# Side chains at a strand edge: a minibinder for a FeoA-like domain

An exposed β-strand offers backbone hydrogen bonds that water already satisfies, so a binder must replace them with good geometry while accommodating the surrounding side chains. On this target, the ferrous iron transporter FeoA-like domain-containing protein from Chromatiaceae, those surroundings mixed aliphatic residues, arginines and a run of glycines.

Target sequence: MADDNTLVRVCTLLGGRQLVRRLTELGLNQGAELRVVQRQGGGLIVARGETRIALGGGMAAKILVTDAAIA

Starting binder, 84 residues: SPERKMRIIVNVQVALMNLISRLMERQKKGEITLEEIEALVEKEVPDQTRYLAKHGLDLSVKVELDEDGKEVTDDLIIIRPRPQ

Modelled complex:
């Protein structure tokens, strides 16, 4: 579970306009593929290319993903 | 080594996430003020920035505030390769 290196795809962003814009600038918009590096408390550490992004629990809860490896 | 660099990245992100999370919990209990949280984060970020720079890495730390600008509600920590 932790450090599972799972490939996921962003399905839905539940936040308002500002959050969606910020996540889009980081490449975390709908349809984006990212690798789950580690879950930490209520938050999440993901990889997008060479960038590692640690999302606090509030942001992590607003990003709905599906397991891309099964698709 | 790439493996050591990856562990450095995750260790820094986890440490900062834990720090900010604990400060947010204390804030909700009325034990610490927004000003005190900002001071503690500002104290820690330069040390981590210098440490990561030794490994060719750039750090960005952002805290989110509520609509009234009074409480920290979330955090965002980004580590990426430094430009040359």

Every structure and effect described here was computed rather than measured.

In the starting model, the binder's second strand paired with the target's backbone at Arg52, Ala54 and Gly56, while its first helix lay across target Gln40, Ile45 and Arg52. A script chose the substitutions, making each on the best design so far.

## 1. N18R

The predicted effect of N18R on binding was neutral. Asn18, in the binder's first helix, had hydrogen-bonded to target Gln40, whereas arginine only grazed that residue. The bond seemed to be worth little, and the starting design was kept.

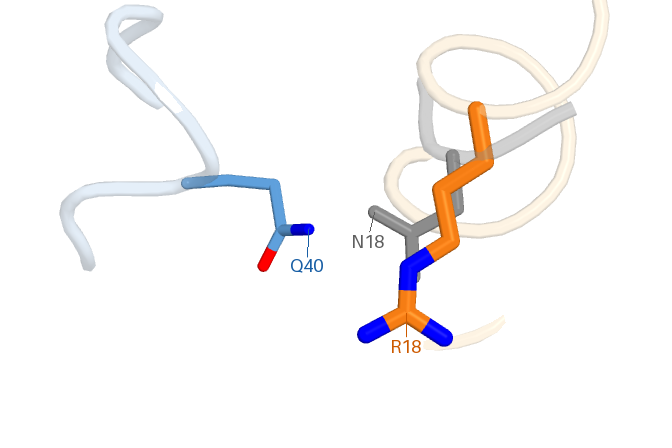
N18R beside target Gln40, with the old side chain in gray, the new one in orange and the target's residues in blue. In every panel, a dashed line is a polar contact in that particular model; the text counts only contacts that most of the models share.

## 2. Q13R

The Q13R variant was predicted to bind far less tightly than the starting design. From the first helix, binder Gln13 had rested against target Ile45, Arg52 and Ala54 and hydrogen-bonded to the Arg52 backbone. With arginine, the binder could not be placed reliably. A longer, positive side chain plausibly fitted poorly beside the target's own arginine.

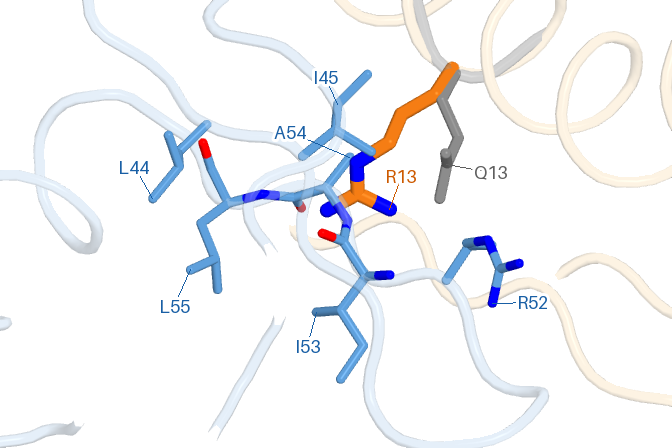
Q13R laid onto the earlier design's pose, with target Ile45, Arg52, Ala54 and their neighbors.

## 3. N18L

With N18L, the complex was predicted to form about as readily as before. Leucine gave up the hydrogen bond to target Gln40 and scarcely reached it. A hydrophobic residue thus served as well here as a charged one, and the binder kept Asn18.

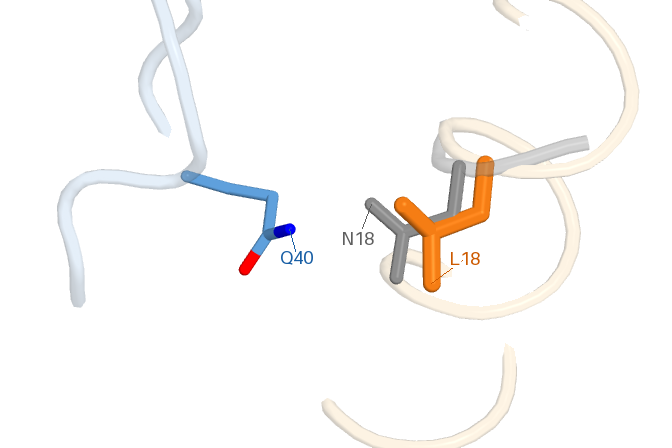
N18L beside target Gln40.

## 4. N18P

In predicted binding, N18P made the binder far inferior to the starting design, and no dependable arrangement of the complex emerged. Since arginine and leucine had lost the bond to target Gln40 harmlessly, the likely cause was the backbone: proline lacks an amide hydrogen and tends to disrupt a helix.

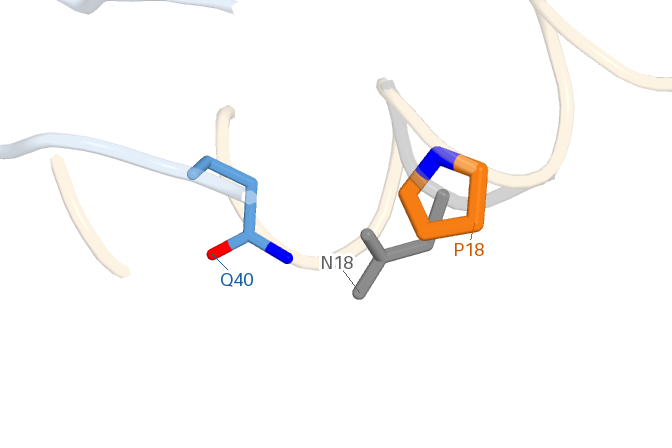
N18P with target Gln40.

## 5. E64M

E64M was expected to leave the strength of the complex essentially unchanged. Glu64, on the binder's first strand, had formed a salt bridge with target Arg22 and leaned on target Met59, and methionine only brushed both. Elsewhere, binder Met6 met target Val37, and binder Lys62 approached the similarly charged Arg22. The salt bridge appeared dispensable, but the substitution was not adopted.

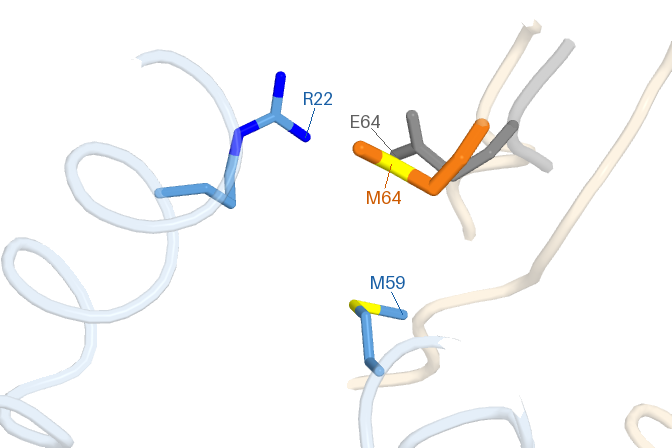
E64M with target Arg22 and Met59.

## 6. P81L

The computed effect of P81L on binding was strongly negative. Pro81, at the end of the binder's second strand, had sat against target Glu50. Leucine instead made a backbone hydrogen bond with target Arg52, and the binder shifted. Binder Ile77 gained a backbone bond to target Gly56, while binder Asn18 lost its bond to target Gln40. Proline may have held the strands in register, something the new contacts did not make up for.

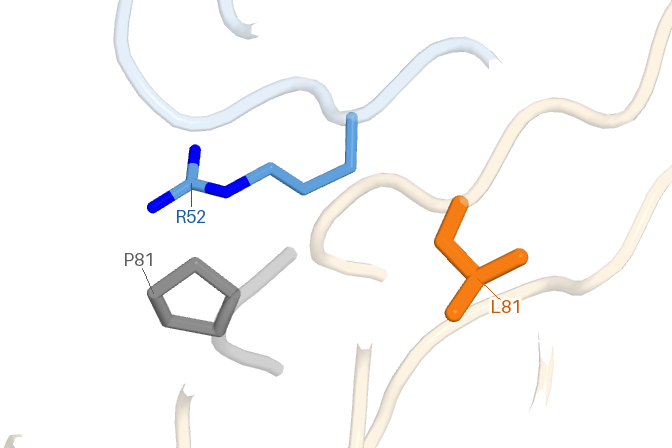
P81L near target Arg52, with the old binder laid onto the new pose.

## 7. Q13N

The Q13N variant was modelled as binding far less tightly than the starting design, and its position on the target was uncertain. Asparagine keeps the amide but is one methylene shorter. It probably could not reach the backbone of target Arg52 while also covering target Ile45 and Ala54.

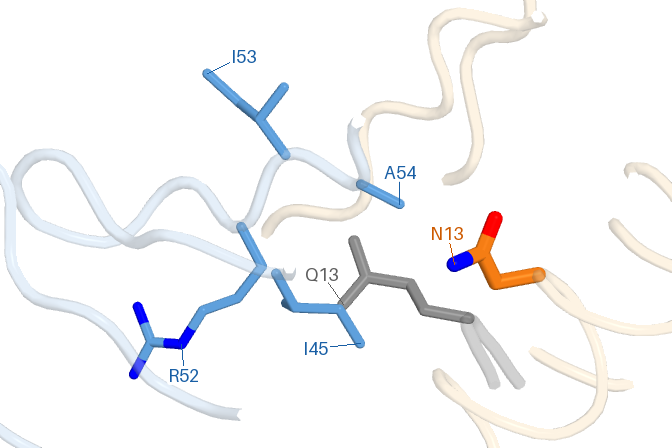
Q13N with target Ile45, Arg52, Ile53 and Ala54.

## 8. I77L

After I77L, the complex was predicted to form far less readily. Ile77, in the binder's second strand, had met target Ala54 through both backbone hydrogen bonding and packing, whereas leucine yielded no trustworthy placement. The two residues are isomers, which pointed to shape: isoleucine's β-branch favors an extended strand and may have fitted better here.

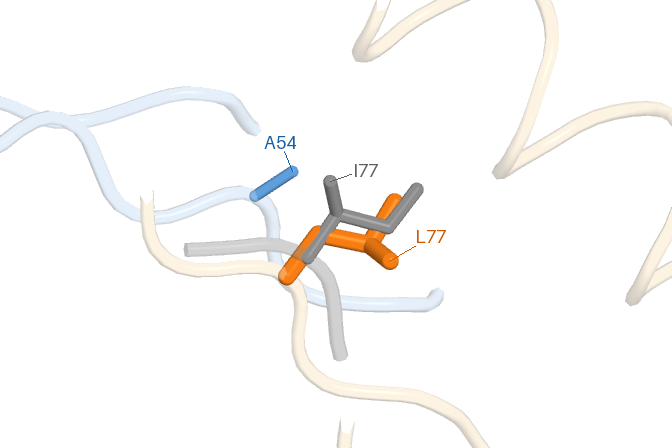
I77L with target Ala54.

## 9. D75P

As a predicted partner for the target, the D75P binder was inferior to the starting design. Proline kept this second-strand position's backbone bond to target Gly56 and added packing there. However, neighboring binder Asp74 lost its bond to the backbone of target Gly57, suggesting that the rigid ring distorted this end of the strand.

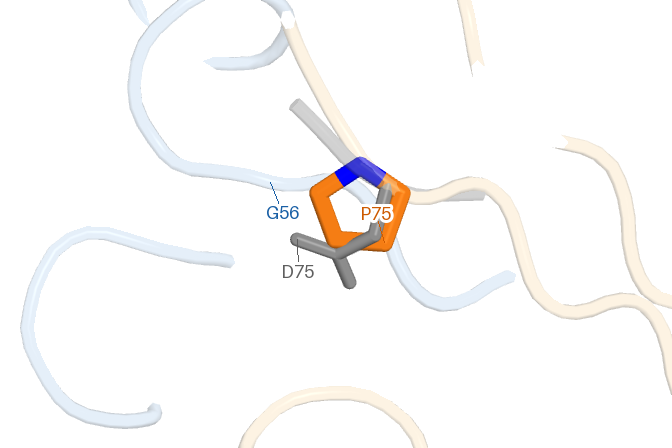
D75P with target Gly56.

## 10. D75Y

D75Y was expected to strengthen the complex, and the variant became the best design so far. Tyrosine preserved aspartate's backbone bond to target Gly56 and added packing against target Leu55 and Gly56, although binder Lys62 drew near target Arg22. The gain could have come from that packing, or from exchanging a charged, poor strand former for a neutral residue comfortable in a strand.

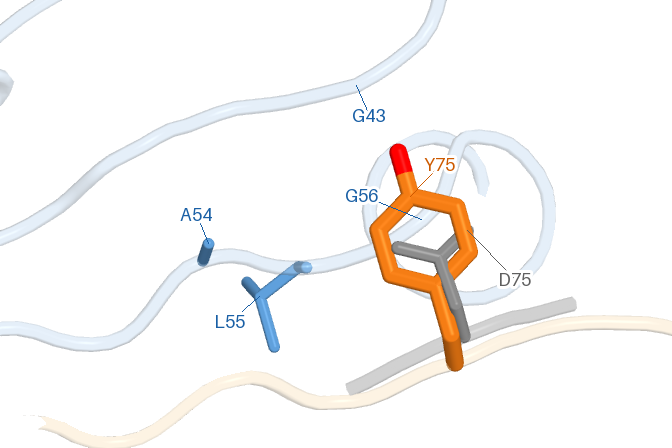
D75Y with target Gly43, Ala54, Leu55 and Gly56.

## 11. M6E

The predicted effect of M6E on binding was positive, making D75Y+M6E the best design so far. Met6, in the binder's first helix, had lain against target Val37 and Arg52. Glutamate replaced that packing with salt bridges to target Arg35 and Arg52. A carboxylate presumably suited this positive patch better than a hydrophobic side chain did.

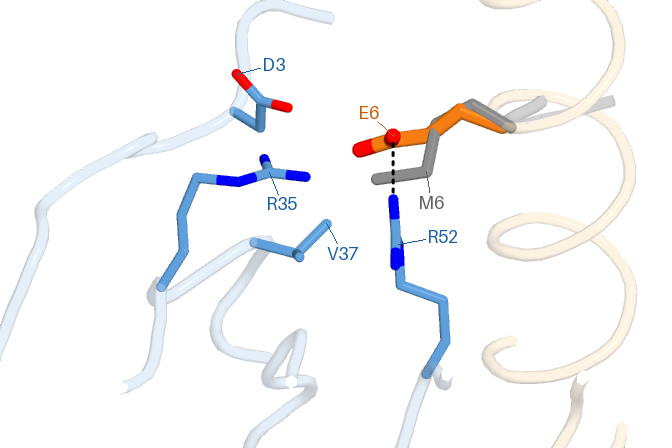
M6E with target Asp3, Arg35, Val37 and Arg52.

## 12. D74L

The D74L variant was predicted to bind less tightly than the best design so far. Asp74, on the binder's second strand, had hydrogen-bonded to the backbone of Gly57, Gly58 and Met59, where a target helix begins. Leucine touched those residues and target Leu19 but made none of the bonds. Aspartate probably capped the helix's exposed amide groups, a job that hydrocarbon cannot do.

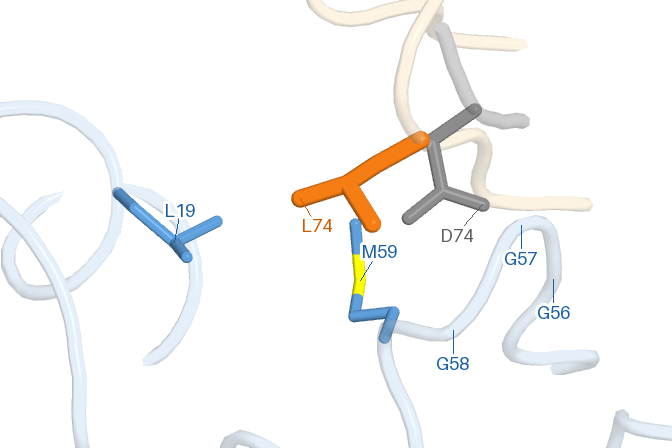
D74L with target Leu19 and Gly56 through Met59.

## 13. N18L

When N18L was made on the D75Y+M6E design, the modelled complex formed about as readily as without it. The hydrogen bond to target Gln40 again gave way to a glancing contact at no evident cost, and binder Asn18 stayed.

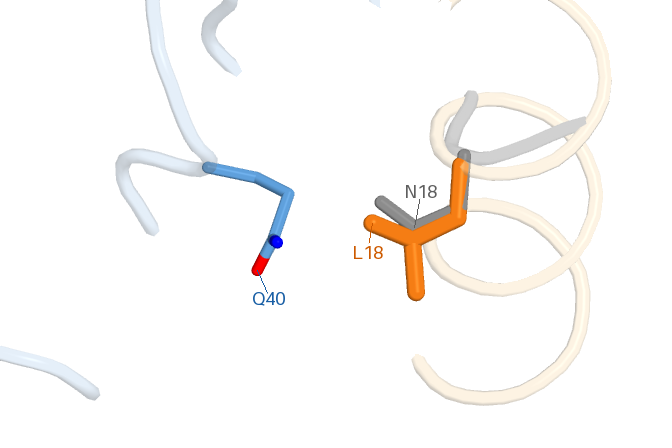
N18L with target Gln40.

## 14. R80V

For predicted binding, R80V left the binder on par with the best design so far. Arginine and valine both contacted target Thr51 from the binder's second strand, so neither length nor positive charge seemed necessary. Arginine was retained.

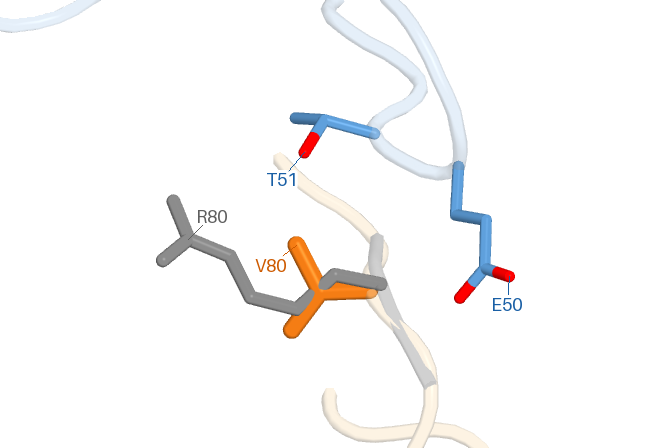
R80V with target Glu50 and Thr51.

## 15. Y75T

Y75T was expected to leave the complex about as strong, and binder Tyr75 was kept. Threonine held the backbone bond to target Gly56 but lost the packing against target Leu55 and Gly56. The aromatic ring therefore looked unnecessary. Strand preference better explained the series, since tyrosine and threonine both favor strands, while aspartate and especially proline do not.

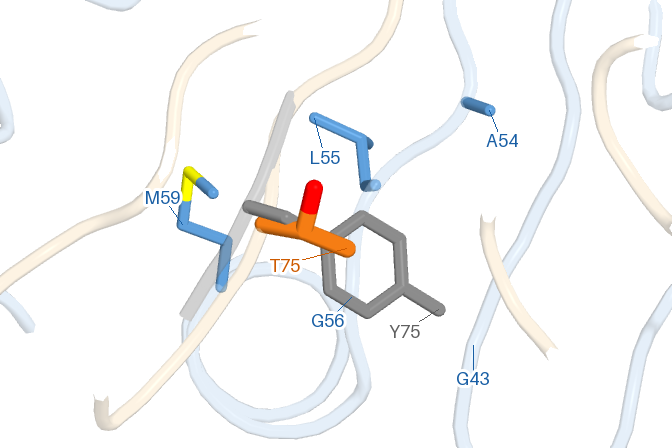
Y75T with target Gly43, Ala54, Leu55, Gly56 and Met59.

## 16. M17K

The modelled effect of M17K on binding was strongly negative. Met17, in the binder's first helix, had covered target Gln40, Gly43, Ile45 and Ala54, and lysine kept only Gln40. Losses elsewhere included the salt bridge from binder Glu6 to target Arg35 and the bond from binder Asp74 to target Gly57. Burying a charge on this largely nonpolar patch was probably too costly.

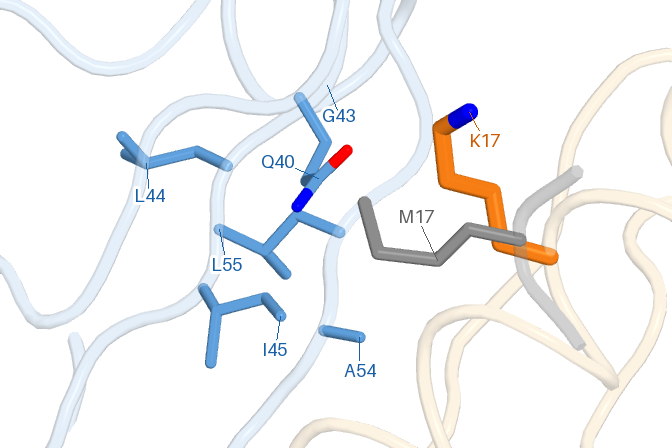
M17K with target Gln40, Gly43, Ile45, Ala54 and their neighbors.

## 17. Q13H

The Q13H variant was predicted to bind about as tightly as the best design so far, which kept Gln13. Histidine preserved the contacts with target Ile45, Arg52 and Ala54, including the bond to the Arg52 backbone, and added target Ile53. Its ring can place a donor at roughly glutamine's reach, which may explain why it was tolerated when shorter asparagine and longer arginine were not.

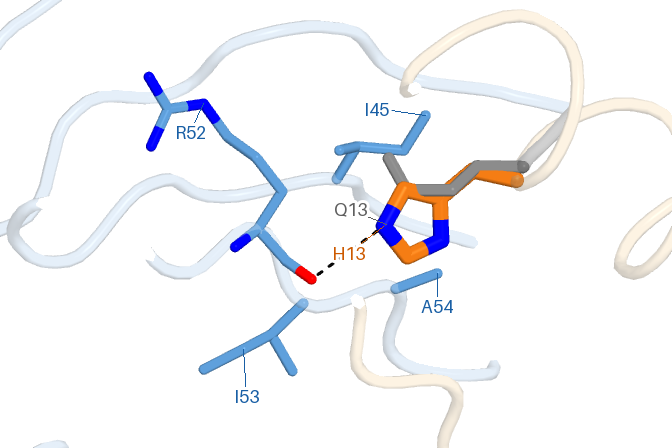
Q13H with target Ile45, Arg52, Ile53 and Ala54.

## The final design and what the target wants

The best design overall was M6E+D75Y, predicted to bind far better than the start, with a confidently modelled interface.

Final sequence: SPERKERIIVNVQVALMNLISRLMERQKKGEITLEEIEALVEKEVPDQTRYLAKHGLDLSVKVELDEDGKEVTDYLIIIRPRPQ

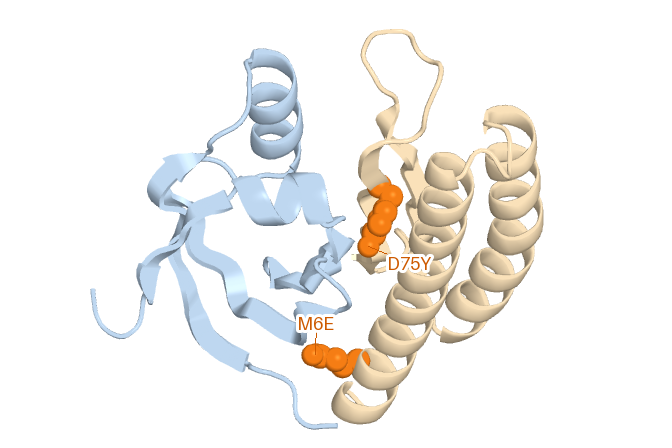
The final complex, with the target in pale blue, the binder in pale orange and the side chains changed by M6E+D75Y as orange spheres.

The predictions favored a binder strand paired with target Arg52, Ala54 and Gly56. Along that binder strand, they favored aspartate at 74 to cap the target helix, a strand former such as tyrosine or threonine at 75, isoleucine at 77 and proline at 81. Binder Leu76, Ile78 and Ile79 also made contact but were never varied.

On the binder's helix, they favored glutamate at 6 facing target Arg35 and Arg52, a donor with the reach of glutamine or histidine at 13, and nonpolar methionine at 17 over target Ile45 and Ala54. Binder positions 18, 64 and 80 tolerated changes of side-chain chemistry.

The predictions argued against proline at binder positions 18 and 75, lysine at 17, and arginine or asparagine at 13. They also disfavored leucine at 74, 77 and 81, where backbone bonding and strand geometry seemed to matter more than hydrophobicity.